# Designing a minibinder for Tubby C 2

The target is Tubby C 2 from Anaerofustis stercorihominis.

Target sequence: MKELIIKEKIMSFLDSYDVYDKNGDVIYRIKGSISLGHCFKVYNKHDEEVAILKEELLKLLPSFKIIVNDECIGHIKKELTFLRPKFNIEFKGWKVKGNIWEWDYSIYDERNTIAEISKKIISFTDTYTIKVFNDEDELNVLFIVAAIDAIKCSQSGN

Starting binder: MTPEERFIRKLIAVHSGKLALFLRMHDEAGGGEAAEEAQRNINYHRGALTRYNKALREAERRAQ

The two are predicted to dock like this:
Amino acid sequence: MKELIIKEKIMSFLDSYDVYDKNGDVIYRIKGSISLGHCFKVYNKHDEEVAILKEELLKLLPSFKIIVNDECIGHIKKELTFLRPKFNIEFKGWKVKGNIWEWDYSIYDERNTIAEISKKIISFTDTYTIKVFNDEDELNVLFIVAAIDAIKCSQSGN
Amino acid sequence: MTPEERFIRKLIAVHSGKLALFLRMHDEAGGGEAAEEAQRNINYHRGALTRYNKALREAERRAQ
Repeated sequence: MKELIIKEKIMSFLDSYDVYDKNGDVIYRIKGSISLGHCFKVYNKHDEEVAILKEELLKLLPSFKIIVNDECIGHIKKELTFLRPKFNIEFKGWKVKGNIWEWDYSIYDERNTIAEISKKIISFTDTYTIKVFNDEDELNVLFIVAAIDAIKCSQSGN
Repeated sequence: MTPEERFIRKLIAVHSGKLALFLRMHDEAGGGEAAEEAQRNINYHRGALTRYNKALREAERRAQ
């Protein structure tokens, strides 16, 4: 089991943010850029690009594809709902449940919890903890959380 | 008109129609969770249109 930590996050078109482990070391960096759609590049601690999260165009609602080694390996999409936001993960058969807007949600498959995402207030700042139950899922969980966050930012009115 | 300009104009047209849809949904909801969800979708399309209109102006300058 591994924890990823994101501290005090402000999302804009060209924002970047760091992802920490529980020891406070930066293990990933996410850098945003903009053209006709949003693009977020994910870098490891060695400054190597490990993925691109790229917004799809001409969609009714926000949709991102996950690109690894120049191949699309999945999609994260907001679904049309009338009351509560719902996200569809077209990636590894994973699903999301919980209160996504309050950072209180889980990623799961058929019967297993893959990750739990929660917000804590520490020293008057928001801290977002991503608990990943199997270490090999760490990067894939980060892609989903980052894509969901990008979608939330696009819908926040800023 | 260049192919780039034509594509951006298509993006603007499509998103304008979808913005109008969610504006109607927001008005019909009157308040509450339904209005909040419609507002989130309004924000998405409005932001996209701002971005596309800027991109169109830049594409038009390049075509001169």

None of these binders was made or tested; all structures and binding effects are computed predictions.

## The faces of the binder's two helices

Problem: Binder Tyr44 hydrogen-bonds to target Glu55 and rests on Leu61 and Pro62; binder His45 touches target Leu60 and bonds to its backbone. What happens to predicted affinity with Tyr44 to Val and His45 to Tyr?

Solution: It falls sharply, and no reliable complex emerges. Valine lacks tyrosine's reach and hydroxyl, though either substitution could be responsible.

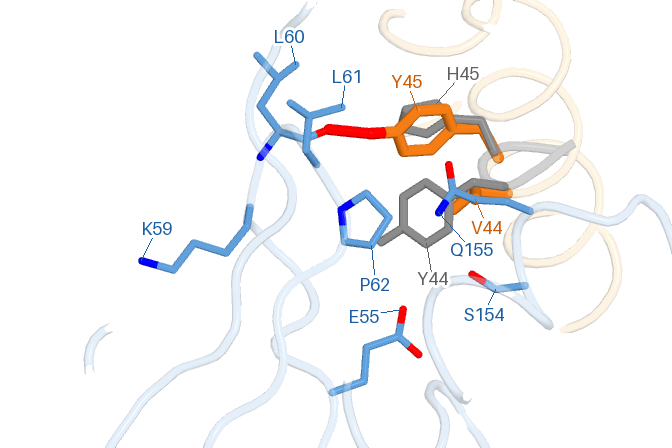
Tyr44 to Val and His45 to Tyr near target Glu55 and Leu60, with old side chains gray, new ones orange and target residues blue. Here and below, any dashes link polar atoms that lie close in one sampled model; the text counts only contacts that most of the models share.

Problem: Binder Phe7 lies against target Leu36 and Leu57, while binder Ala55 grazes Leu36. Do Phe7 to Pro and Ala55 to Leu leave predicted affinity intact?

Solution: No, it drops. Pro7 makes no lasting contact, Leu55 only brushes target Ser35, and binder Ile8 and Leu11 leave target Leu36. Proline may distort helix 1.

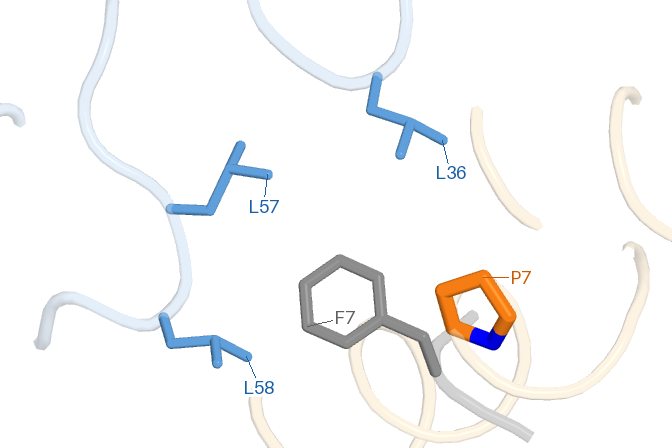
Phe7 to Pro near target Leu36, Leu57 and Leu58.

Problem: Binder Glu33 skims target Phe82, Leu83 and Arg84; binder Tyr44 links target Glu55, Leu61 and Pro62. Is Glu33 to Met with Tyr44 to Asp a predicted gain, loss or neutral change?

Solution: A large loss, with no dependable binding arrangement. Aspartate probably suits neither the nonpolar surface nor the negative Glu55.

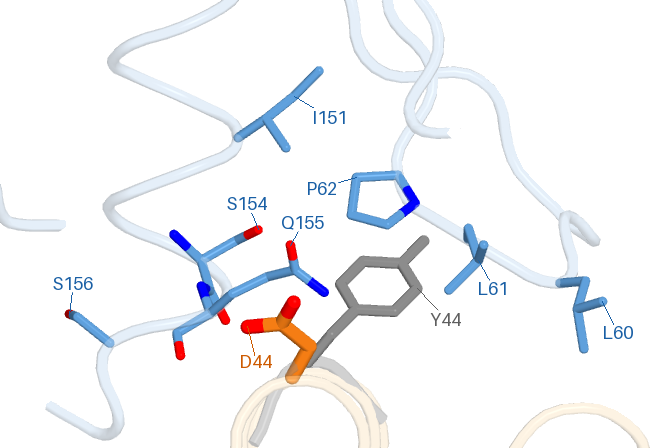
Tyr44 to Asp, overlaid on the earlier pose, near target Leu61 and Pro62.

## Around target Leu60, Phe82 and Gln155

Problem: Binder Leu21 grazes target Leu60, and binder Glu33 skims target residues 82–84. How does predicted affinity respond to Leu21 to Lys and Glu33 to Asp?

Solution: It falls steeply. Both new residues make only glancing contact. Binder Tyr44 gains target Ser154, but binder Val14, Phe22 and Arg40 lose links to target Leu58, Leu60 and Gln155, respectively. Perhaps the helices shift.

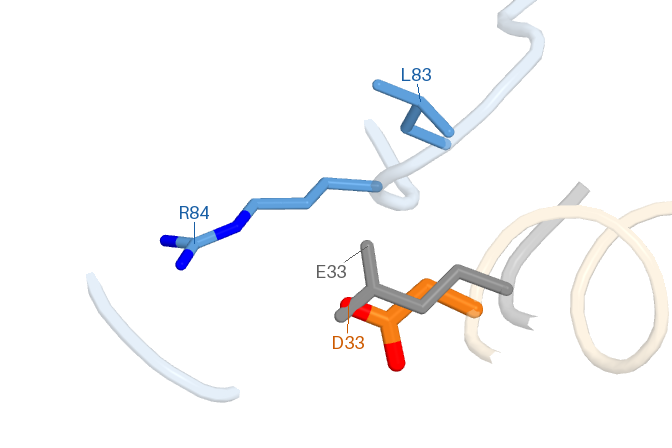
Glu33 to Asp near target Leu83 and Arg84.

Problem: Binder Arg40 rests on target Trp101 and Gln155, with a backbone hydrogen bond to the latter; binder Tyr44 bonds to target Glu55. Does predicted affinity survive Arg40 to Gln and Tyr44 to Asp?

Solution: No, it drops heavily, and the mutant cannot be placed reliably. Asp44 is again suspect, leaving glutamine's effect unclear.

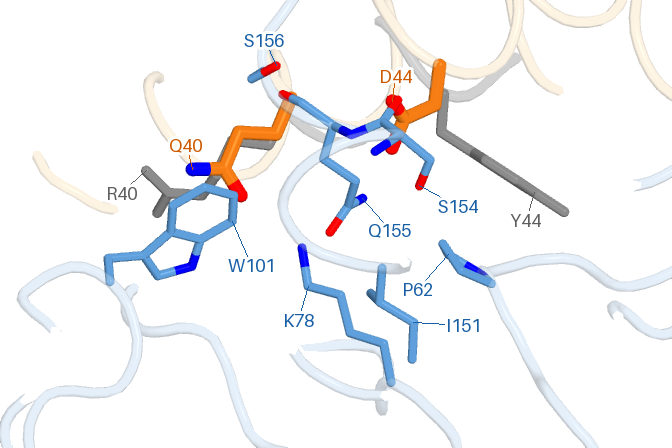
Tyr44 to Asp and Arg40 to Gln, overlaid on the earlier pose, near target Pro62, Trp101 and Gln155.

Problem: Binder Phe22 covers target Leu60, Leu61 and Leu80; binder Met25 meets target Phe82. Label Phe22 to Leu with Met25 to Lys as a predicted gain, loss or neutral change.

Solution: A large loss. Lys25 still meets Phe82, but Leu22 holds no stable contact and binder Val14 leaves target Leu58. Spanning three leucines may require the larger ring.

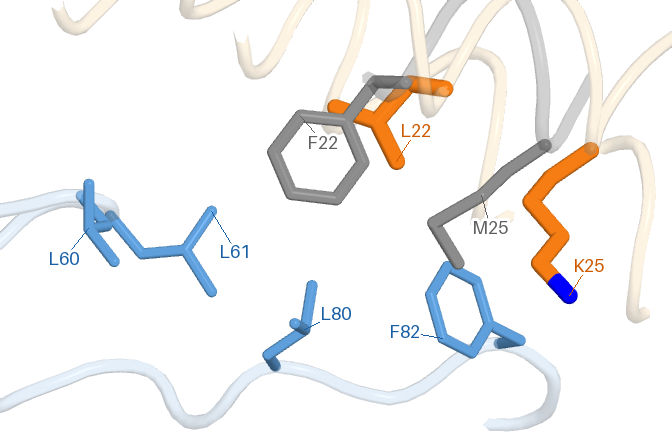
Phe22 to Leu and Met25 to Lys near target Leu60, Leu61, Leu80 and Phe82.

Problem: Binder Phe7 touches target Leu36 and Leu57; binder Arg40 touches target Trp101 and Gln155. What do Phe7 to Ile and Arg40 to Glu do to predicted affinity?

Solution: It falls greatly, with no trustworthy complex. Arginine's long, positive side chain may suit tryptophan's ring better than glutamate does, but Phe7 is also gone.

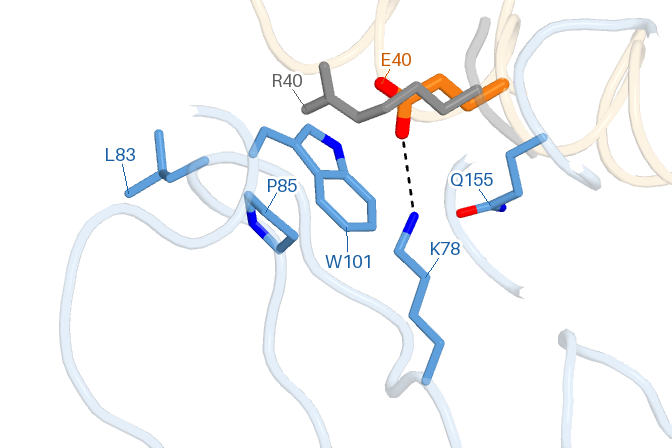
Arg40 to Glu near target Trp101 and Gln155.

Problem: Binder Ala34 brushes target Phe82 and Leu83; binder Tyr44 contacts target Glu55, Leu61 and Pro62. Do Ala34 to Leu and Tyr44 to Thr preserve predicted affinity?

Solution: No, it drops sharply, and placement becomes uncertain. Threonine retains a hydroxyl but is probably too short to reach Glu55.

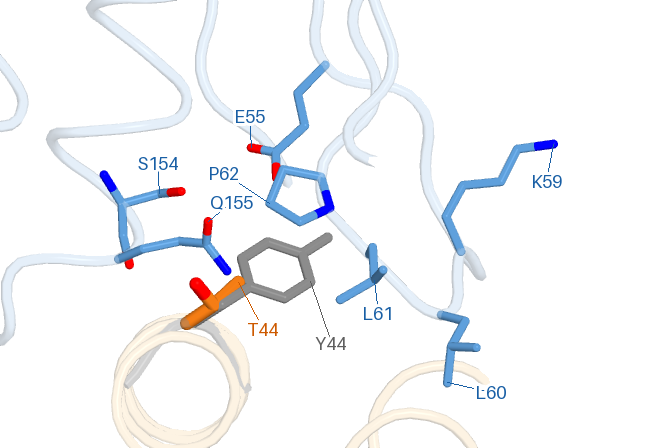
Tyr44 to Thr, overlaid on the earlier pose, near target Glu55, Leu61 and Pro62.

Problem: Binder Asn41 touches target Leu61 and hydrogen-bonds to Lys78 and Gln155; binder Arg40 rests on target Trp101. Is Arg40 to Asn with Asn41 to Trp a predicted gain, loss or neutral change?

Solution: A large loss, without a reliable complex. Asn40 may fall short of Trp101, or Trp41 may fit poorly.

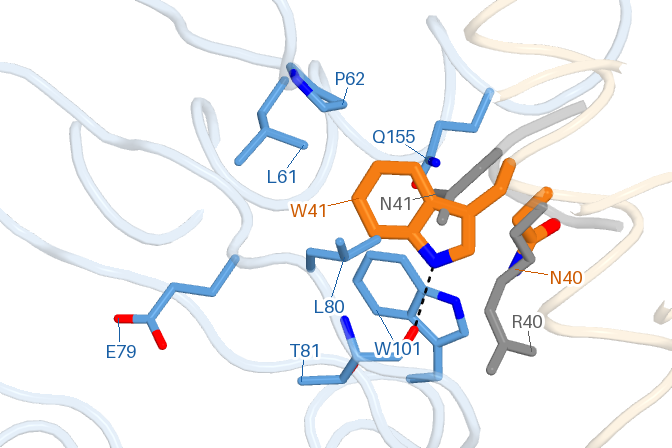
Asn41 to Trp and Arg40 to Asn near target Leu61, Trp101 and Gln155.

## Target Lys78 and the leucine-rich loop

Problem: Binder Lys18 lies on target Leu60, and binder Asn41 bonds to target Lys78 and Gln155. What happens to predicted affinity with Lys18 to His and Asn41 to Asp?

Solution: It rises, and this mutant becomes the current lead. His18 keeps Leu60, while Asp41 keeps target Leu61 and forms a salt bridge with Lys78. Binder Tyr44 gains target Ser154; binder Glu37 loses its bond to target Thr81. The new charge pair plausibly helps, though neither substitution is tried alone.

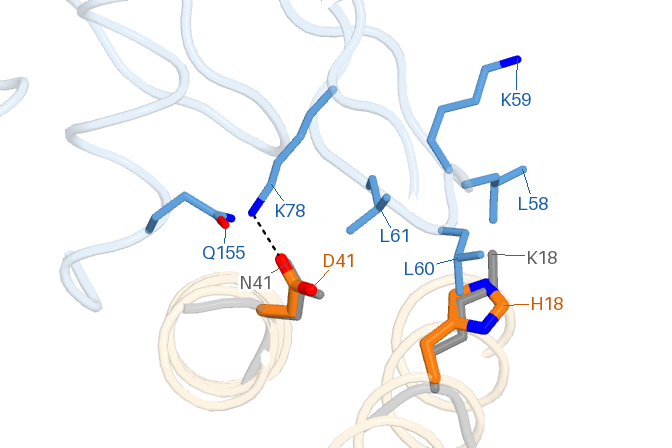
Asn41 to Asp and Lys18 to His near target Leu60, Leu61 and Lys78.

Problem: Binder Lys10 touches target Leu58; binder His45 touches target Leu60 and bonds to its backbone. Do Lys10 to His and His45 to Gln leave predicted affinity intact?

Solution: Better than intact: it increases, and both substitutions join the current lead. His10 stays on Leu58, and Gln45's flexible amide keeps the backbone bond without packing against Leu60. These contacts do not explain the gain.

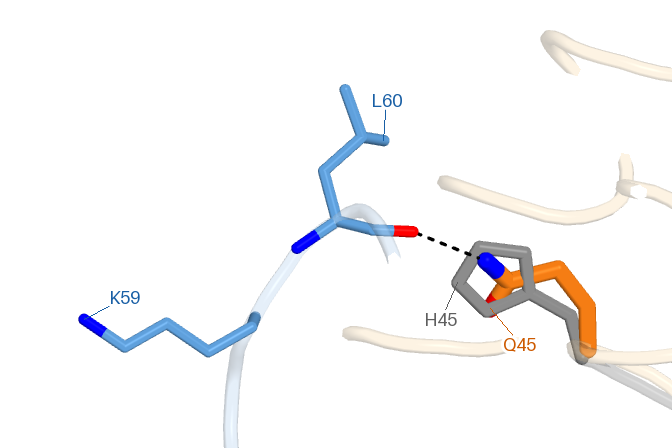
His45 to Gln near target Lys59 and Leu60.

Problem: Binder Asp41 pairs with target Lys78 and now also bonds to Gln155; binder Tyr44 contacts target Glu55, Leu61, Pro62, Ser154 and Gln155. Label Asp41 to Ser with Tyr44 to Ile as a predicted gain, loss or neutral change.

Solution: A large loss, with no credible docking. Serine gives up the charge, and isoleucine's bulk probably cannot replace tyrosine's ring and hydroxyl.

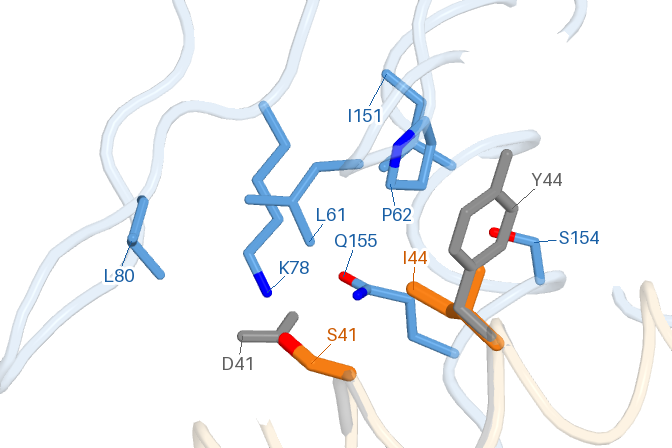
Tyr44 to Ile and Asp41 to Ser, overlaid on the earlier pose, near target Leu61, Pro62 and Lys78.

Problem: Binder Ala48 has no lasting target contact, and binder Tyr52 lies on target Leu36. Where does predicted affinity go with Ala48 to Leu and Tyr52 to Phe?

Solution: It holds about steady, and the current lead stays. Leu48 grazes target Glu55 and Leu57, while Phe52 covers Leu36 and Leu57, suggesting the hydroxyl is dispensable. Gains at binder Leu11 and His15 may offset losses at Phe7, Phe22 and Asp41.

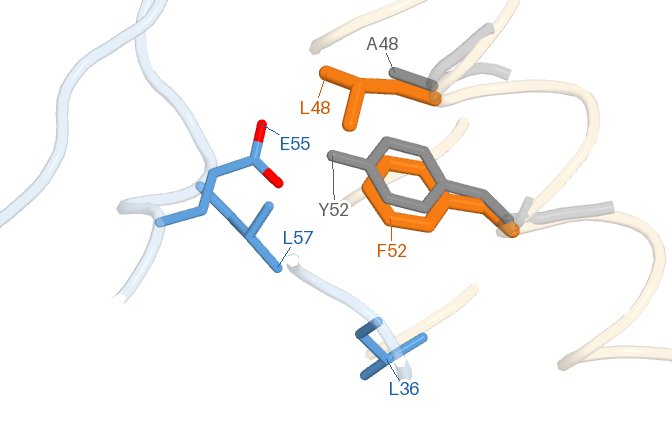
Tyr52 to Phe and Ala48 to Leu near target Leu36, Glu55 and Leu57.

Problem: Binder Phe7 covers target Leu36 and Leu57; binder Phe22 covers target Leu60, Leu61 and Leu80. Does predicted affinity withstand Phe7 to Val and Phe22 to Asn?

Solution: No, it drops steeply. Neither replacement keeps a stable contact, probably because both are too short for these leucine patches.

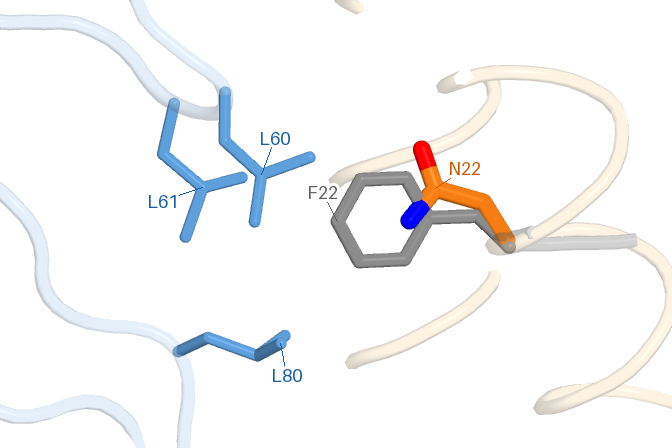
Phe22 to Asn near target Leu60, Leu61 and Leu80.

Problem: Binder His15 brushes target Leu58 and Lys59; binder Tyr44 bonds to target Glu55 and rests on Pro62. Is His15 to Arg with Tyr44 to His a predicted gain, loss or neutral change?

Solution: A large loss, with no reliable arrangement. Histidine's smaller ring may not span tyrosine's site, though Arg15 could contribute.

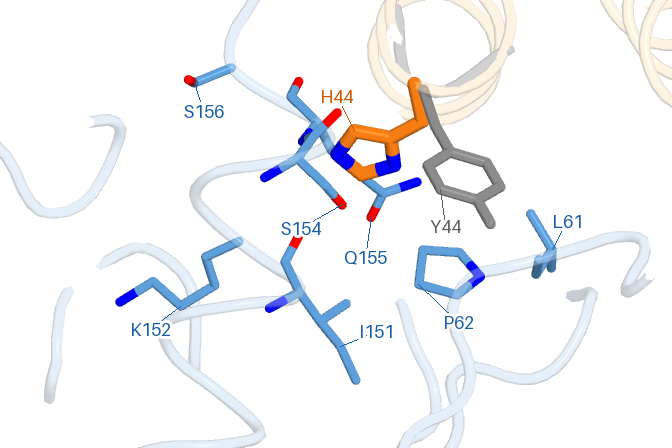
Tyr44 to His, overlaid on the earlier pose, near target Leu61, Pro62 and Gln155.

Problem: Binder Leu21 grazes target Leu60; binder Asp41 contacts target Leu61, Lys78 and Gln155. What happens to predicted affinity with Leu21 to Ile and Asp41 to Tyr?

Solution: It barely moves, so neither substitution is kept. Ile21 has no lasting contact. Tyr41 lies against target Leu61, Lys78, Leu80 and Thr81, hydrogen-bonding to Lys78 and Thr81, and binder Glu37 regains target Thr81 and Phe82. These contacts may compensate for the lost salt bridge.

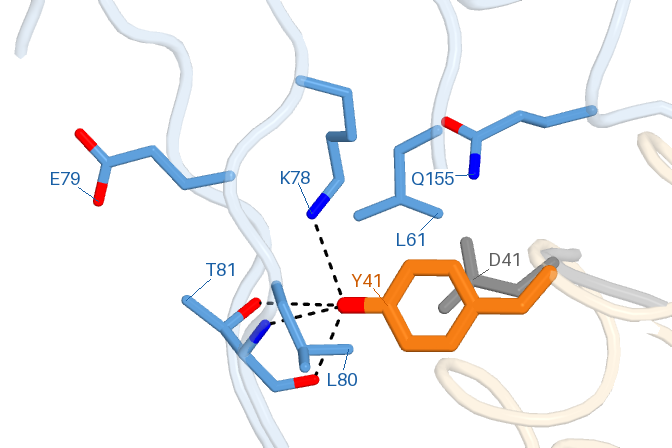
Asp41 to Tyr near target Leu61, Lys78, Leu80 and Thr81.

## Target Leu36 and the ends of binder helix 2

Problem: Binder Glu37 forms a salt bridge with target Lys78 and touches Pro85; binder Ala55 grazes target Leu36. Do Glu37 to Arg and Ala55 to Gly preserve predicted affinity?

Solution: No, it drops heavily. Arg37 keeps only Pro85. Binder Phe7 and Leu11 leave target Leu36, with Leu11 gaining Leu57, and binder Phe22 leaves target Leu80. Arginine likely repels Lys78, and glycine may loosen the helix.

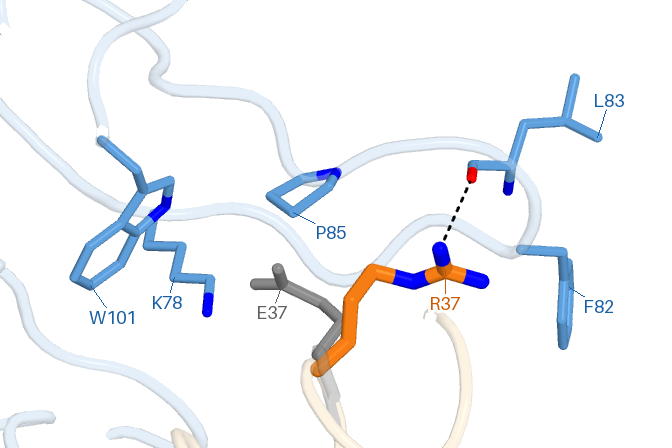
Glu37 to Arg near target Lys78 and Pro85.

Problem: Binder Leu11 bridges target Leu36 and Leu58; binder Gln45 bonds to target Leu60's backbone. Label Leu11 to Val with Gln45 to Asn as a predicted gain, loss or neutral change.

Solution: A large loss. Val11 reaches only Leu58, and Asn45 merely brushes Leu60. The bond to Leu36's backbone passes from binder Arg51 to Tyr52. Each replacement is one carbon shorter, apparently too short.

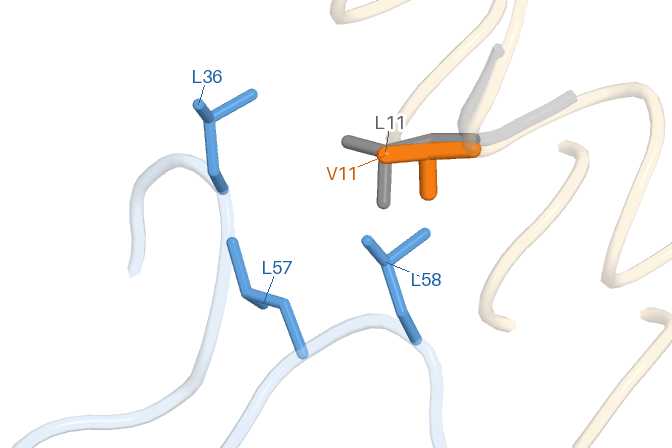
Leu11 to Val near target Leu36, Leu57 and Leu58.

Problem: Binder Glu33 skims target Leu83; binder Arg51 touches target Ile34, bonds to Leu36's backbone and pairs with Glu55. How do Glu33 to Trp and Arg51 to Leu affect predicted affinity?

Solution: It falls sharply. Trp33 meets target Arg84 and binder Tyr44 gains a backbone bond to target Ser154, but Leu51 keeps only Ile34. Losing arginine's polar links is the likely cost.

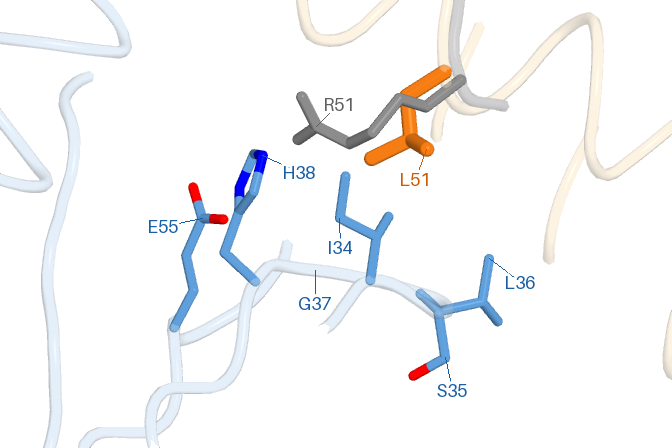
Arg51 to Leu near target Ile34, Leu36 and Glu55.

## The whole interface

The best design carries Lys10 to His, Lys18 to His, Asn41 to Asp and His45 to Gln. It is predicted to bind far better than the start, with a confidently modelled interface.

Final binder: MTPEERFIRHLIAVHSGHLALFLRMHDEAGGGEAAEEAQRDINYQRGALTRYNKALREAERRAQ

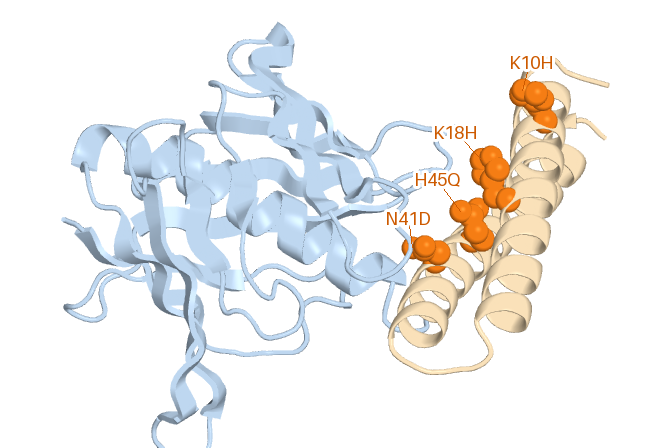
The final complex, with the target pale blue, the binder pale orange and changed side chains as orange spheres.

Because substitutions come in pairs, individual preferences are inferences. On binder helix 1, the predictions favor large nonpolar side chains, Phe7, Leu11 and Phe22, against the target's exposed leucines, with His10 and His18 alongside.

On binder helix 2, they favor Tyr44 most consistently: every mutant replacing it loses a reliable complex. They also favor Glu37 and Asp41 facing target Lys78, Arg40 on target Trp101, Gln45 reaching target Leu60's backbone, and Arg51 pairing with target Glu55. Tyrosine at binder position 41 and phenylalanine at 52 appear tolerated.

They disfavor shortening these contacting side chains, reversing the charge at binder positions 37 or 40, and placing proline or glycine within the helices.